The target was the nucleoside 2-deoxyribosyltransferase of a Candidatus Pacearchaeota archaeon.

Target sequence: MKKLVYLAGPIEKCSDKEISQWRLECSNAFLENIITINPYRAESDSDSSETKKRILMKNYMDTKSCDLILAYLPKEINDRRPSYGTVFEIAWGYSLQKPVIIVSDDDEVHNHPLLATAGALFYNFTDAIDYINILLGEYQKTTATTKYEEIGTGLWPKVSEC

Starting nanobody binder, numbered sequentially rather than by an antibody scheme: QVQLVESGGGSVQAGGSLRLSCAASGNIDRIGLMGWFRQGPGKEREGVASIFRSIGATYYTDSVKGRFTISQDNAKNTIYLQMNSLKPEDTAMYFCAGIDISKRGSRFGDDMDYWGRGTQVTVSS

In silico complex, binder last:
């Protein structure tokens, strides 16, 4: 059965590579029944307040429709401020009673106690993706796939003490 | 166009260690997943370890967990395989491989887009 994972993460002031590479890699690391929703709107033609409203509405509807939110909060070296859009999407997920998985760099800006309350907090993608595959994934037969059954039995991600 | 070049193979006694390197050159931004495969005598090629270059997520076949470590240096476009506690069963030709970031491939499938020529690892008892 197809499952939908919404990929919340930084877009504003990011290059196309910074926006898309981690999302594509996550999509490839998920089991094949897991389909990702990428909120990036590369064809947005203006920064007008009306266009931003329409993007925000679409993103909200996508979070409402998804089975799980994966939120990425990387270290903000140059700006040192939160990713407001991502924090909105985490809060929507919490309010809508969606599972929220957060991958955060261990920096002061994104290490806020409310984020650990809003979702399951991870500090690396390996553990987060393995957990999402356990929650939503369905084993698919391929030439090299016999090993995924053992991932489900022996490779539980560590959850931080919060 | 991508080239993958392995190095670091050789012969060691059981219990020893080796470190393999795989340097990528050419259009390397197209590579999302890289990894190591091996083919032992009379066996089919199997995945060993893989890493996603941007997110850093790593995966291992069960027979090497706890003994092998995949890592990367993206400034040098190189991945490494640190092989500790080597066993005679680890004797194989080791290949570096990678997949185009736009493709959905398996972590250990042999549908990789890019392959190196391989480096021999021999573990004597």
């Amino acid at each position: 059965m197809k499952k939908l994972v919404y990929l919340a993460g930084p877009i504003e002031k990011c290059s196309d590579k910074e926006i898309s590479q981690w999302r594509l890699e996550c999509s490839n690391a998920f089991l094949e029944n897991i389909i990702t929703i990428n909120p990036y709107r590369a064809e947005s033609d203006s920064d007008s307040s009306e266009t931003k409203k329409r993007i925000l509405m679409k993103n909200y509807m996508d979070t409402k429709s998804c089975d799980l939110i994966l939120a990425y909060l990387p270290k903000e070296i140059n700006d040192r401020r939160p990713s407001y859009g991502t924090v909105f999407e985490i809060a929507w997920g919490y309010s809508l009673q969606k599972p929220v998985i957060i991958v955060s760099d261990d920096d002061e800006v994104h290490n806020h106690p409310l984020l650990a309350t809003a979702g399951a907090l991870f500090y690396n993608f390996t553990d987060a993706i393995d957990y999402i595959n356990i929650l939503l994934g369905e084993y698919q037969k391929t030439t090299a796939t016999t090993k995924y059954e053992e991932i489900g039995t022996g490779l539980w991600p560590k959850v931080s003490e919060c | 166009q991508v080239q993958l070049v392995e190095s670091g193979g050789g012969s060691v006694q059981a219990g020893g260690s080796l470190r393999l390197s795989c340097a990528a050159s050419g259009n390397i931004d197209r590579i999302g997943l890289m990894g190591w495969f091996r083919q032992g005598p009379g066996k089919e090629r199997e995945g060993v370890a893989s890493i996603f270059r941007s997110i850093g997520a790593t995966y291992y076949t069960d027979s090497v967990k706890g003994r092998f470590t995949i890592s990367q240096d993206n400034a040098k476009n190189t991945i490494y395989l640190q092989m500790n506690s080597l066993k005679p069963e680890d004797t194989a030709m080791y290949f570096c491989a990678g997949i185009d970031i736009s493709k959905r491939g398996s972590r250990f499938g042999d549908d990789m887009d890019y392959w190196g020529r391989g480096t021999q690892v021999t573990v004597s008892s």

All structures and binding outcomes described here were computed, not measured.

## Variant 1

The first edits to the binder were Phe52→Glu and Ser54→Gly in CDR2 and Ile101→Lys in CDR3. Phe52 had rested on target Glu25, Asn28 and Ala29, while Ser54 met Gln21 and made a backbone hydrogen bond to Glu25. Ile101 had covered Gln21, Leu24 and Glu25. The prediction was that, should the binder carry these edits, its affinity would fall sharply. No reliable pose emerged. Replacing two hydrophobic side chains with charges, one an acid beside Glu25, plausibly disrupted packing on this helix.

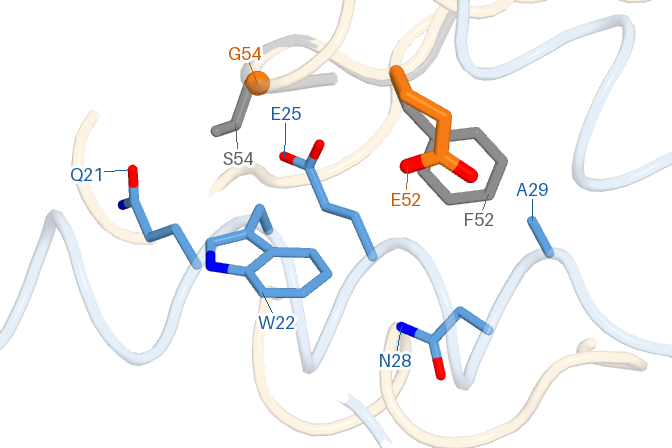
Phe52→Glu and Ser54→Gly laid onto the earlier pose near target Gln21, Glu25 and Asn28, with old side chains gray, new ones orange and target residues blue. Throughout, dashed lines are the polar contacts of just the one model drawn; the text follows the consensus of the predictions, so the two can differ.

## Variant 2

This variant combined Asp29→Glu in CDR1, Tyr59→Asp in CDR2 and Arg104→Tyr in CDR3. Asp29 had formed a salt bridge with target Lys17, and Tyr59 had grazed Ala29, Ile129 and Asp130. Arg104 had hydrogen-bonded to the backbone of Ser27, Phe30, Leu31 and Ile34. Predicted binding deteriorated. In a shifted pose, Glu29 only brushed Lys17, Asp59 had no lasting partner, and Tyr104 lay on Leu24 and Asn28. Losing the salt bridge and the backbone bonds may have outweighed that new packing.

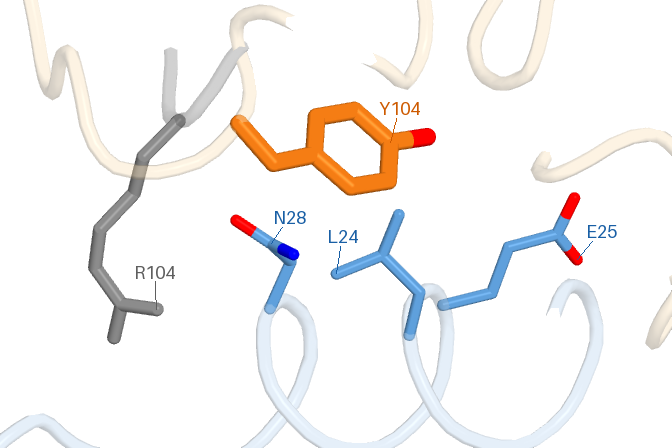
Arg104→Tyr near target Leu24, Glu25 and Asn28, with the old binder laid onto the new pose.

## Variant 3

Arg53→Val and Ile55→Thr in CDR2 accompanied Arg104→Asn. Arg53 had only skirted target Glu25, whereas Ile55 sat against Trp22, Glu25, Cys26 and Phe125, and Arg104 bonded to the backbone around Phe30. The edits left the predicted hold far looser than in the starting design, with no dependable pose. Threonine probably suited the largely nonpolar patch poorly, and asparagine lacks arginine's reach and charge.

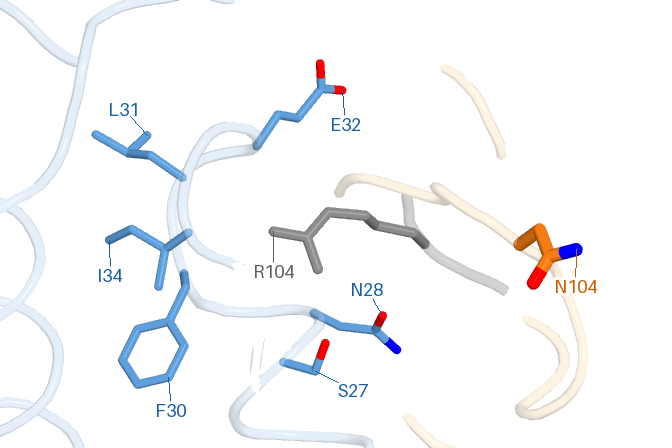
Arg104→Asn laid onto the earlier pose beside target Ser27, Phe30, Leu31 and Ile34.

## Variant 4

Here Ile55→Thr was joined by Ser54→Asp and, in CDR3, Arg107→Lys. Ser54 and Ile55 had both made backbone hydrogen bonds to target Glu25, and Arg107 had bonded to the backbone of Ala29. Computed affinity dropped steeply, and again the binder could not be placed with confidence. Asp54 may have been repelled by Glu25, although the recurring Thr55 was equally suspect.

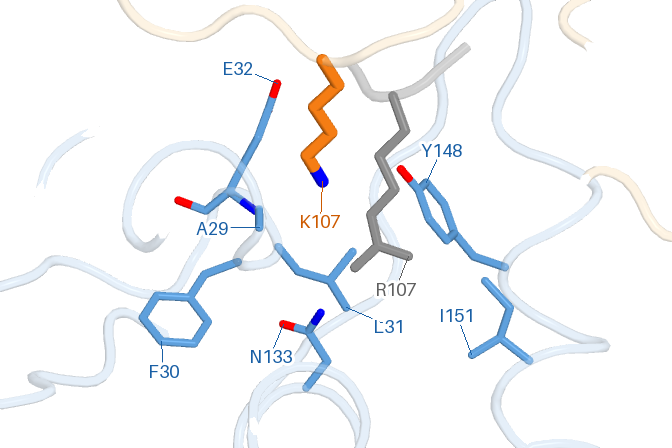
Arg107→Lys laid onto the earlier pose near target Ala29, Phe30 and Leu31.

## Variant 5

Three consecutive CDR3 residues changed through Ser102→Tyr, Lys103→Arg and Arg104→Lys. Ser102 had lacked a stable partner, Lys103 had made a backbone hydrogen bond to target Asn28, and Arg104 had bonded to the backbone around Phe30. The modeled complex suggested much tighter binding, and all three edits were carried forward.

As the pose shifted, Tyr102 settled on target Leu24 and binder Arg53 gained a backbone hydrogen bond to Glu25. Arg103 only brushed Asn28, and Lys104 lightly touched Ser27 and Asn28. Covering a leucine with an aromatic ring was a plausible benefit, but no edit was tested alone.

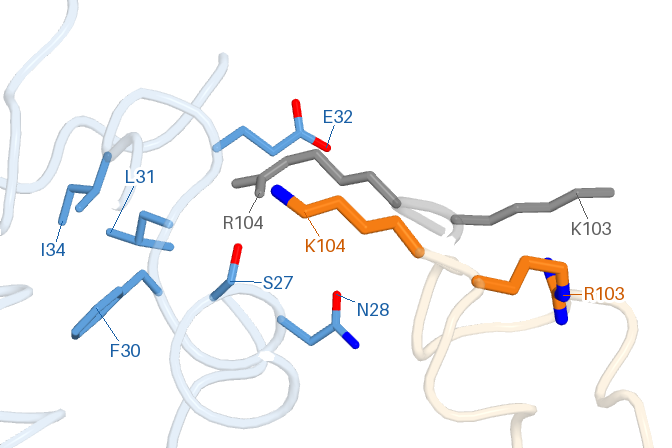
Arg104→Lys and Lys103→Arg near target Ser27, Asn28 and Phe30.

## Variant 6

Phe52→Tyr and Gly56→Ser in CDR2 came with Asp110→Leu in CDR3. Phe52 had lain on target Glu25, Asn28 and Ala29, Gly56 had grazed Thr126, and Asp110 had no regular contact. With these edits, affinity was expected to hold roughly steady, and the best design so far was retained. In a shifted pose, Tyr52 preserved the packing and hydrogen-bonded to Asn28, while binder Ser54 gained bonds to Gln21 and Glu25. Ser56 and Leu110 added no contacts. The extra bonds may merely have replaced bonds to water.

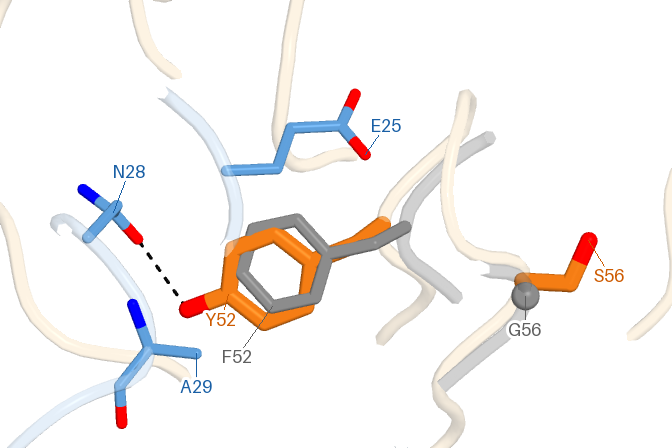
Phe52→Tyr and Gly56→Ser with target Glu25, Asn28 and Ala29.

## Variant 7

The next edits were Arg53→His, Ile55→Phe and, in CDR3, Phe108→Trp. Arg53 had bonded through the backbone to target Glu25, Ile55 had occupied the Trp22 patch, and Phe108 had no settled partner. Predicted binding deteriorated greatly. His53 kept its bond and Trp108 remained unengaged, but Phe55 exchanged Trp22 and Cys26 for Ile129. The pose moved, and binder Asp29 lost its packing on Lys17 and its bond to Gln21. The ring may have been too bulky for the site.

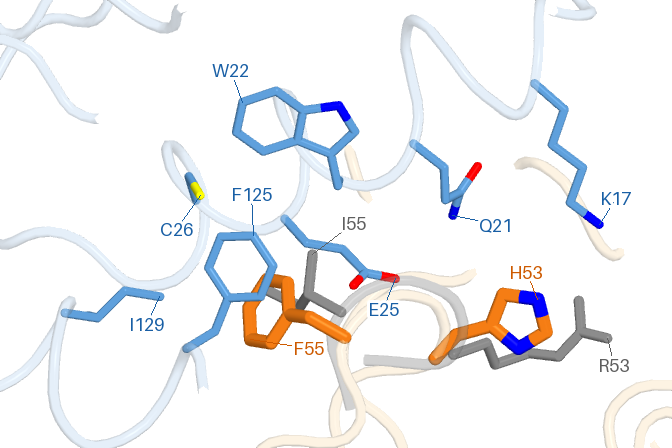
Ile55→Phe and Arg53→His among target Trp22, Glu25, Cys26, Phe125 and Ile129.

## Variant 8

CDR2 received Ser50→Asp, Arg53→Tyr and Ser54→Tyr. Ser50 had made no consistent contact, while Arg53 and Ser54 had backbone hydrogen bonds to target Glu25. The predicted hold was looser than in the best design so far. Asp50 found no partner, Tyr53 lost its bond, and Tyr54 spread across Lys17, Gln21 and Trp22. Binder Asp29 lost contacts with Lys17 and Gln21 in the shifted pose, suggesting that Tyr54 had crowded it out.

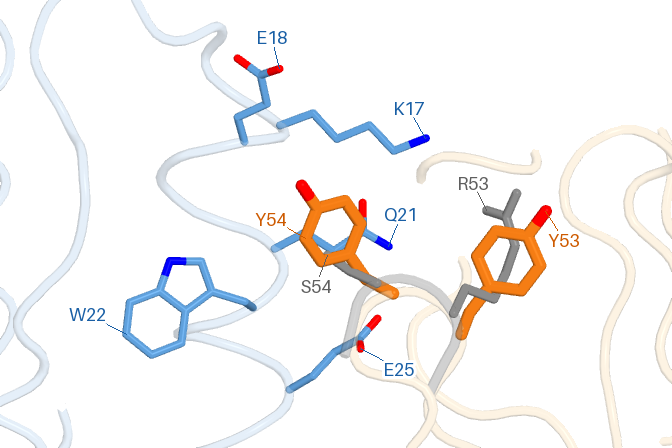
Ser54→Tyr and Arg53→Tyr near target Lys17, Gln21, Trp22 and Glu25.

## Variant 9

This variant carried Asp29→Asn, Ile55→Leu and Lys104→Tyr. Asp29 had paired with target Lys17, Ile55 had occupied the Trp22 patch, and Lys104 had brushed Ser27 and Asn28. Computed affinity fell substantially. The pose shifted, though Leu55 kept all of isoleucine's partners. Asn29 replaced the salt bridge with a hydrogen bond, and Tyr104 made no lasting contact. Removing the two charges was a plausible cause, but an effect of leucine's shape could not be excluded.

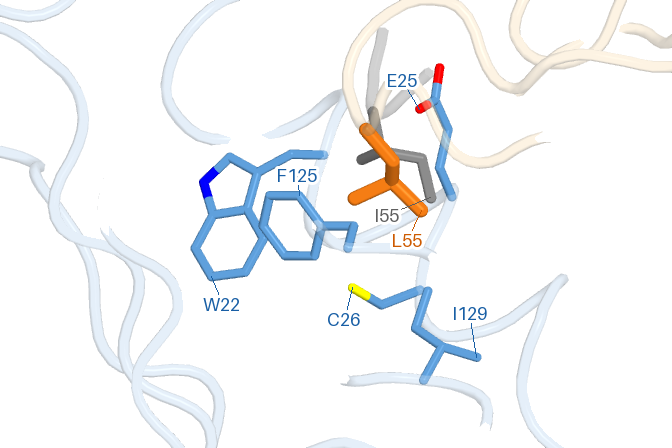
Ile55→Leu against target Trp22, Glu25, Cys26 and Phe125.

## Variant 10

Tyr102→Arg, Lys104→Gln and Phe108→Ile altered CDR3. Tyr102 had covered target Leu24, Lys104 had lightly met Ser27 and Asn28, and Phe108 had been unengaged. The modeled complex suggested much looser binding. The binder adopted a different pose, with Gln104 bonded to Asn38, Ile108 against Asn28 and Arg102 without a stable partner. These new contacts apparently could not replace the earlier arrangement around Leu24.

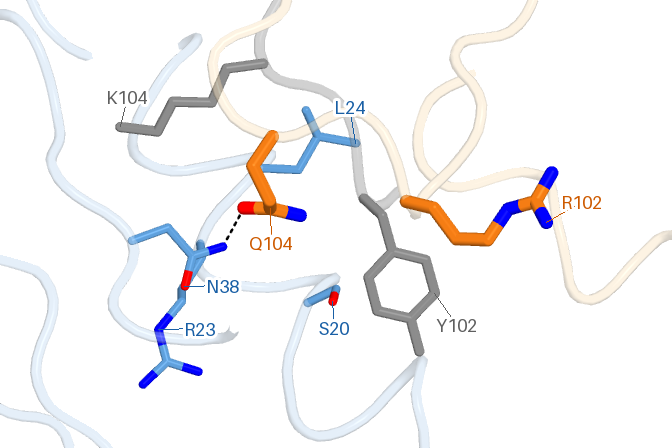
Lys104→Gln and Tyr102→Arg near target Leu24 and Asn38, with the old binder laid onto the new pose.

## Variant 11

The edits Arg53→Lys, Ser54→Asn and Arg103→Lys were chemically conservative. Arg53 and Ser54 had bonded through the backbone to target Glu25, and Arg103 had grazed Asn28. With them, affinity was predicted to fall markedly. Both bonds to Glu25 survived, but the pose was different, Lys103 lost contact, and Lys53 lay near target Lys17. Repulsion between those like charges may have contributed.

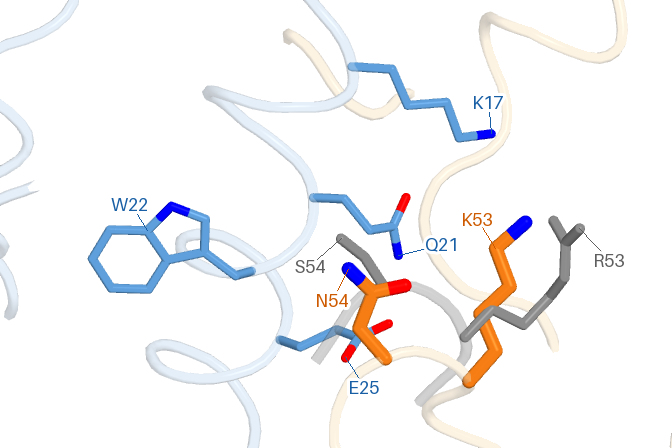
Ser54→Asn and Arg53→Lys near target Lys17, Gln21 and Glu25.

## Variant 12

Gly56→Ala and Tyr59→Phe were combined with Phe108→Trp. Gly56 had skimmed target Thr126, Tyr59 had skimmed Ala29, Ile129 and Asp130, and Phe108 had no steady partner. Predicted binding deteriorated severely. Ala56 and Trp108 gained nothing, Phe59 moved onto Trp156, and binder Asp29 lost its bond to Gln21 as the pose shifted. These modest changes did not explain so large a loss.

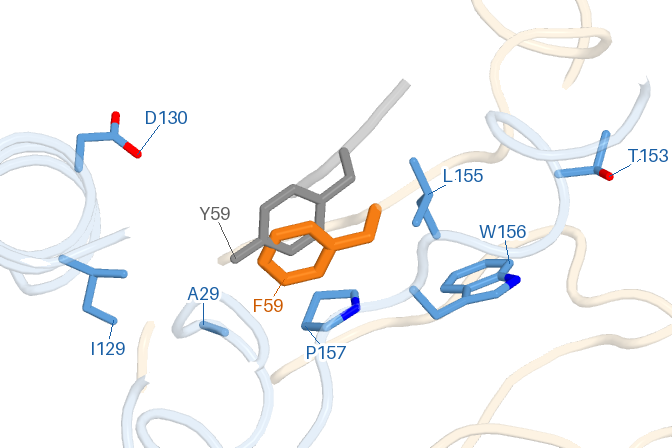
Tyr59→Phe near target Ala29, Ile129, Asp130 and Trp156.

## Variant 13

Tyr59→Met, Arg107→Lys and Phe108→Tyr followed. Tyr59 and Arg107 had both lightly touched target Ala29, while Phe108 had no persistent contact. The edits left the predicted hold far looser. Met59 met Thr153, Tyr108 grazed Leu155, and Lys107 bonded to the backbone of Ser27, Phe30 and Leu31. The accompanying shift cost binder Arg53 its bond to Glu25, so the new contacts may have come at the expense of CDR2's fit.

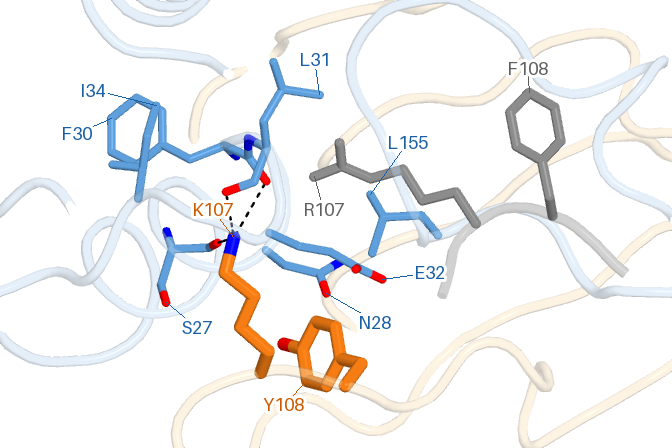
Arg107→Lys and Phe108→Tyr near target Ser27, Phe30, Leu31 and Leu155, with the old binder laid onto the new pose.

## Variant 14

Asp29→Val was combined with Ser54→Ala and Thr58→Glu in CDR2. Asp29 had paired with target Lys17, Ser54 had met Gln21 and Glu25, and Thr58 had made a backbone hydrogen bond to Thr126. Computed affinity declined. Ala54 and Glu58 preserved their predecessors' contacts, whereas Val29 only brushed Gln21 and Cys162. Loss of the salt bridge was therefore the most evident explanation.

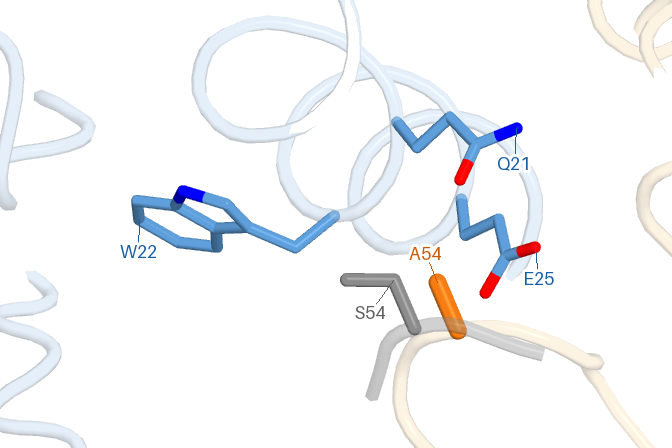
Ser54→Ala beside target Gln21, Trp22 and Glu25.

## Variant 15

Phe52→Tyr and Gly56→Ser were paired here with Ser106→Asp in CDR3. Phe52 had rested on target Glu25, Asn28 and Ala29, Gly56 had grazed Thr126, and Ser106 had no stable partner. The modeled complex suggested tighter binding than in the best design so far, and the edits were kept.

Tyr52 retained its packing and bonded to the backbone of Asn28, while binder Ser54 gained bonds to Gln21 and Glu25. Ser56 still only grazed Thr126. Variant 6 had shared both CDR2 edits without a gain, so the difference lay in adding Asp106, retaining Asp110, or both. Neither held a steady contact with the target, leaving an indirect effect on CDR3 as one possibility.

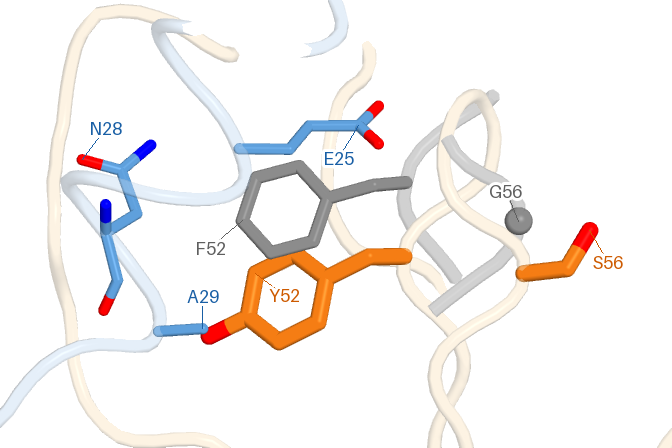
Phe52→Tyr and Gly56→Ser beside target Glu25, Asn28 and Ala29.

## What the predictions favored

Variant 15, which retained the edits of variant 5, was the best overall, with a confidently modeled interface and far stronger predicted binding than the starting design.

Final sequence: QVQLVESGGGSVQAGGSLRLSCAASGNIDRIGLMGWFRQGPGKEREGVASIYRSISATYYTDSVKGRFTISQDNAKNTIYLQMNSLKPEDTAMYFCAGIDIYRKGDRFGDDMDYWGRGTQVTVSS

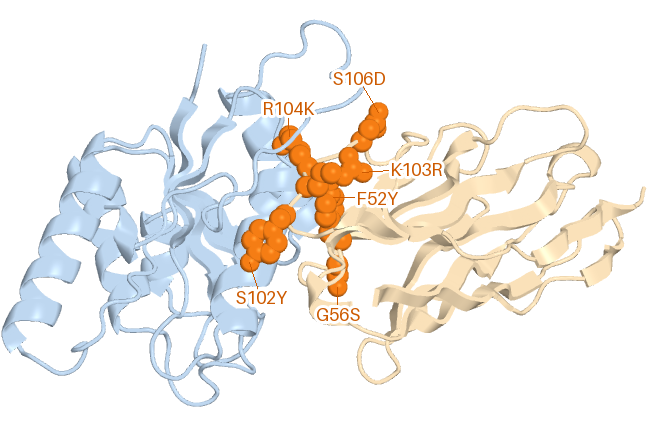
The whole final complex, with the target pale blue, the binder pale orange and side chains that differ from the start as orange spheres.

The predictions favored a binder lying along the target helix from Gln21 to Ala29. In CDR2, this meant isoleucine at 55 against Trp22, Cys26 and Phe125, an aromatic ring at 52, and a small serine at 54, with backbone hydrogen bonds from positions 53 to 55 to target Glu25 and from 58 to Thr126. In CDR1, they favored aspartate at 29, paired with target Lys17.

In CDR3, the preferred residues were hydrophobic Ile101 and aromatic Tyr102 over target Leu24, with Tyr102 also reaching Tyr148 and Glu150 in the final model. Long, positive side chains suited the end of the helix, where binder Lys104 finally bonded to the backbone of Ser27, Asn28 and Phe30, and Arg107 to that of Ala29.

Changes to avoid included charges at binder positions 52, 101 and 102, polar or bulky residues at 55, larger residues at 54, and loss of the charge at 29 or 104. Replacements of Tyr59 or Phe108 also always accompanied weaker predicted binding. Because every edit was tested in combination, these preferences remained inferences, but new contacts generally failed to compensate for disturbing the fit on the helix.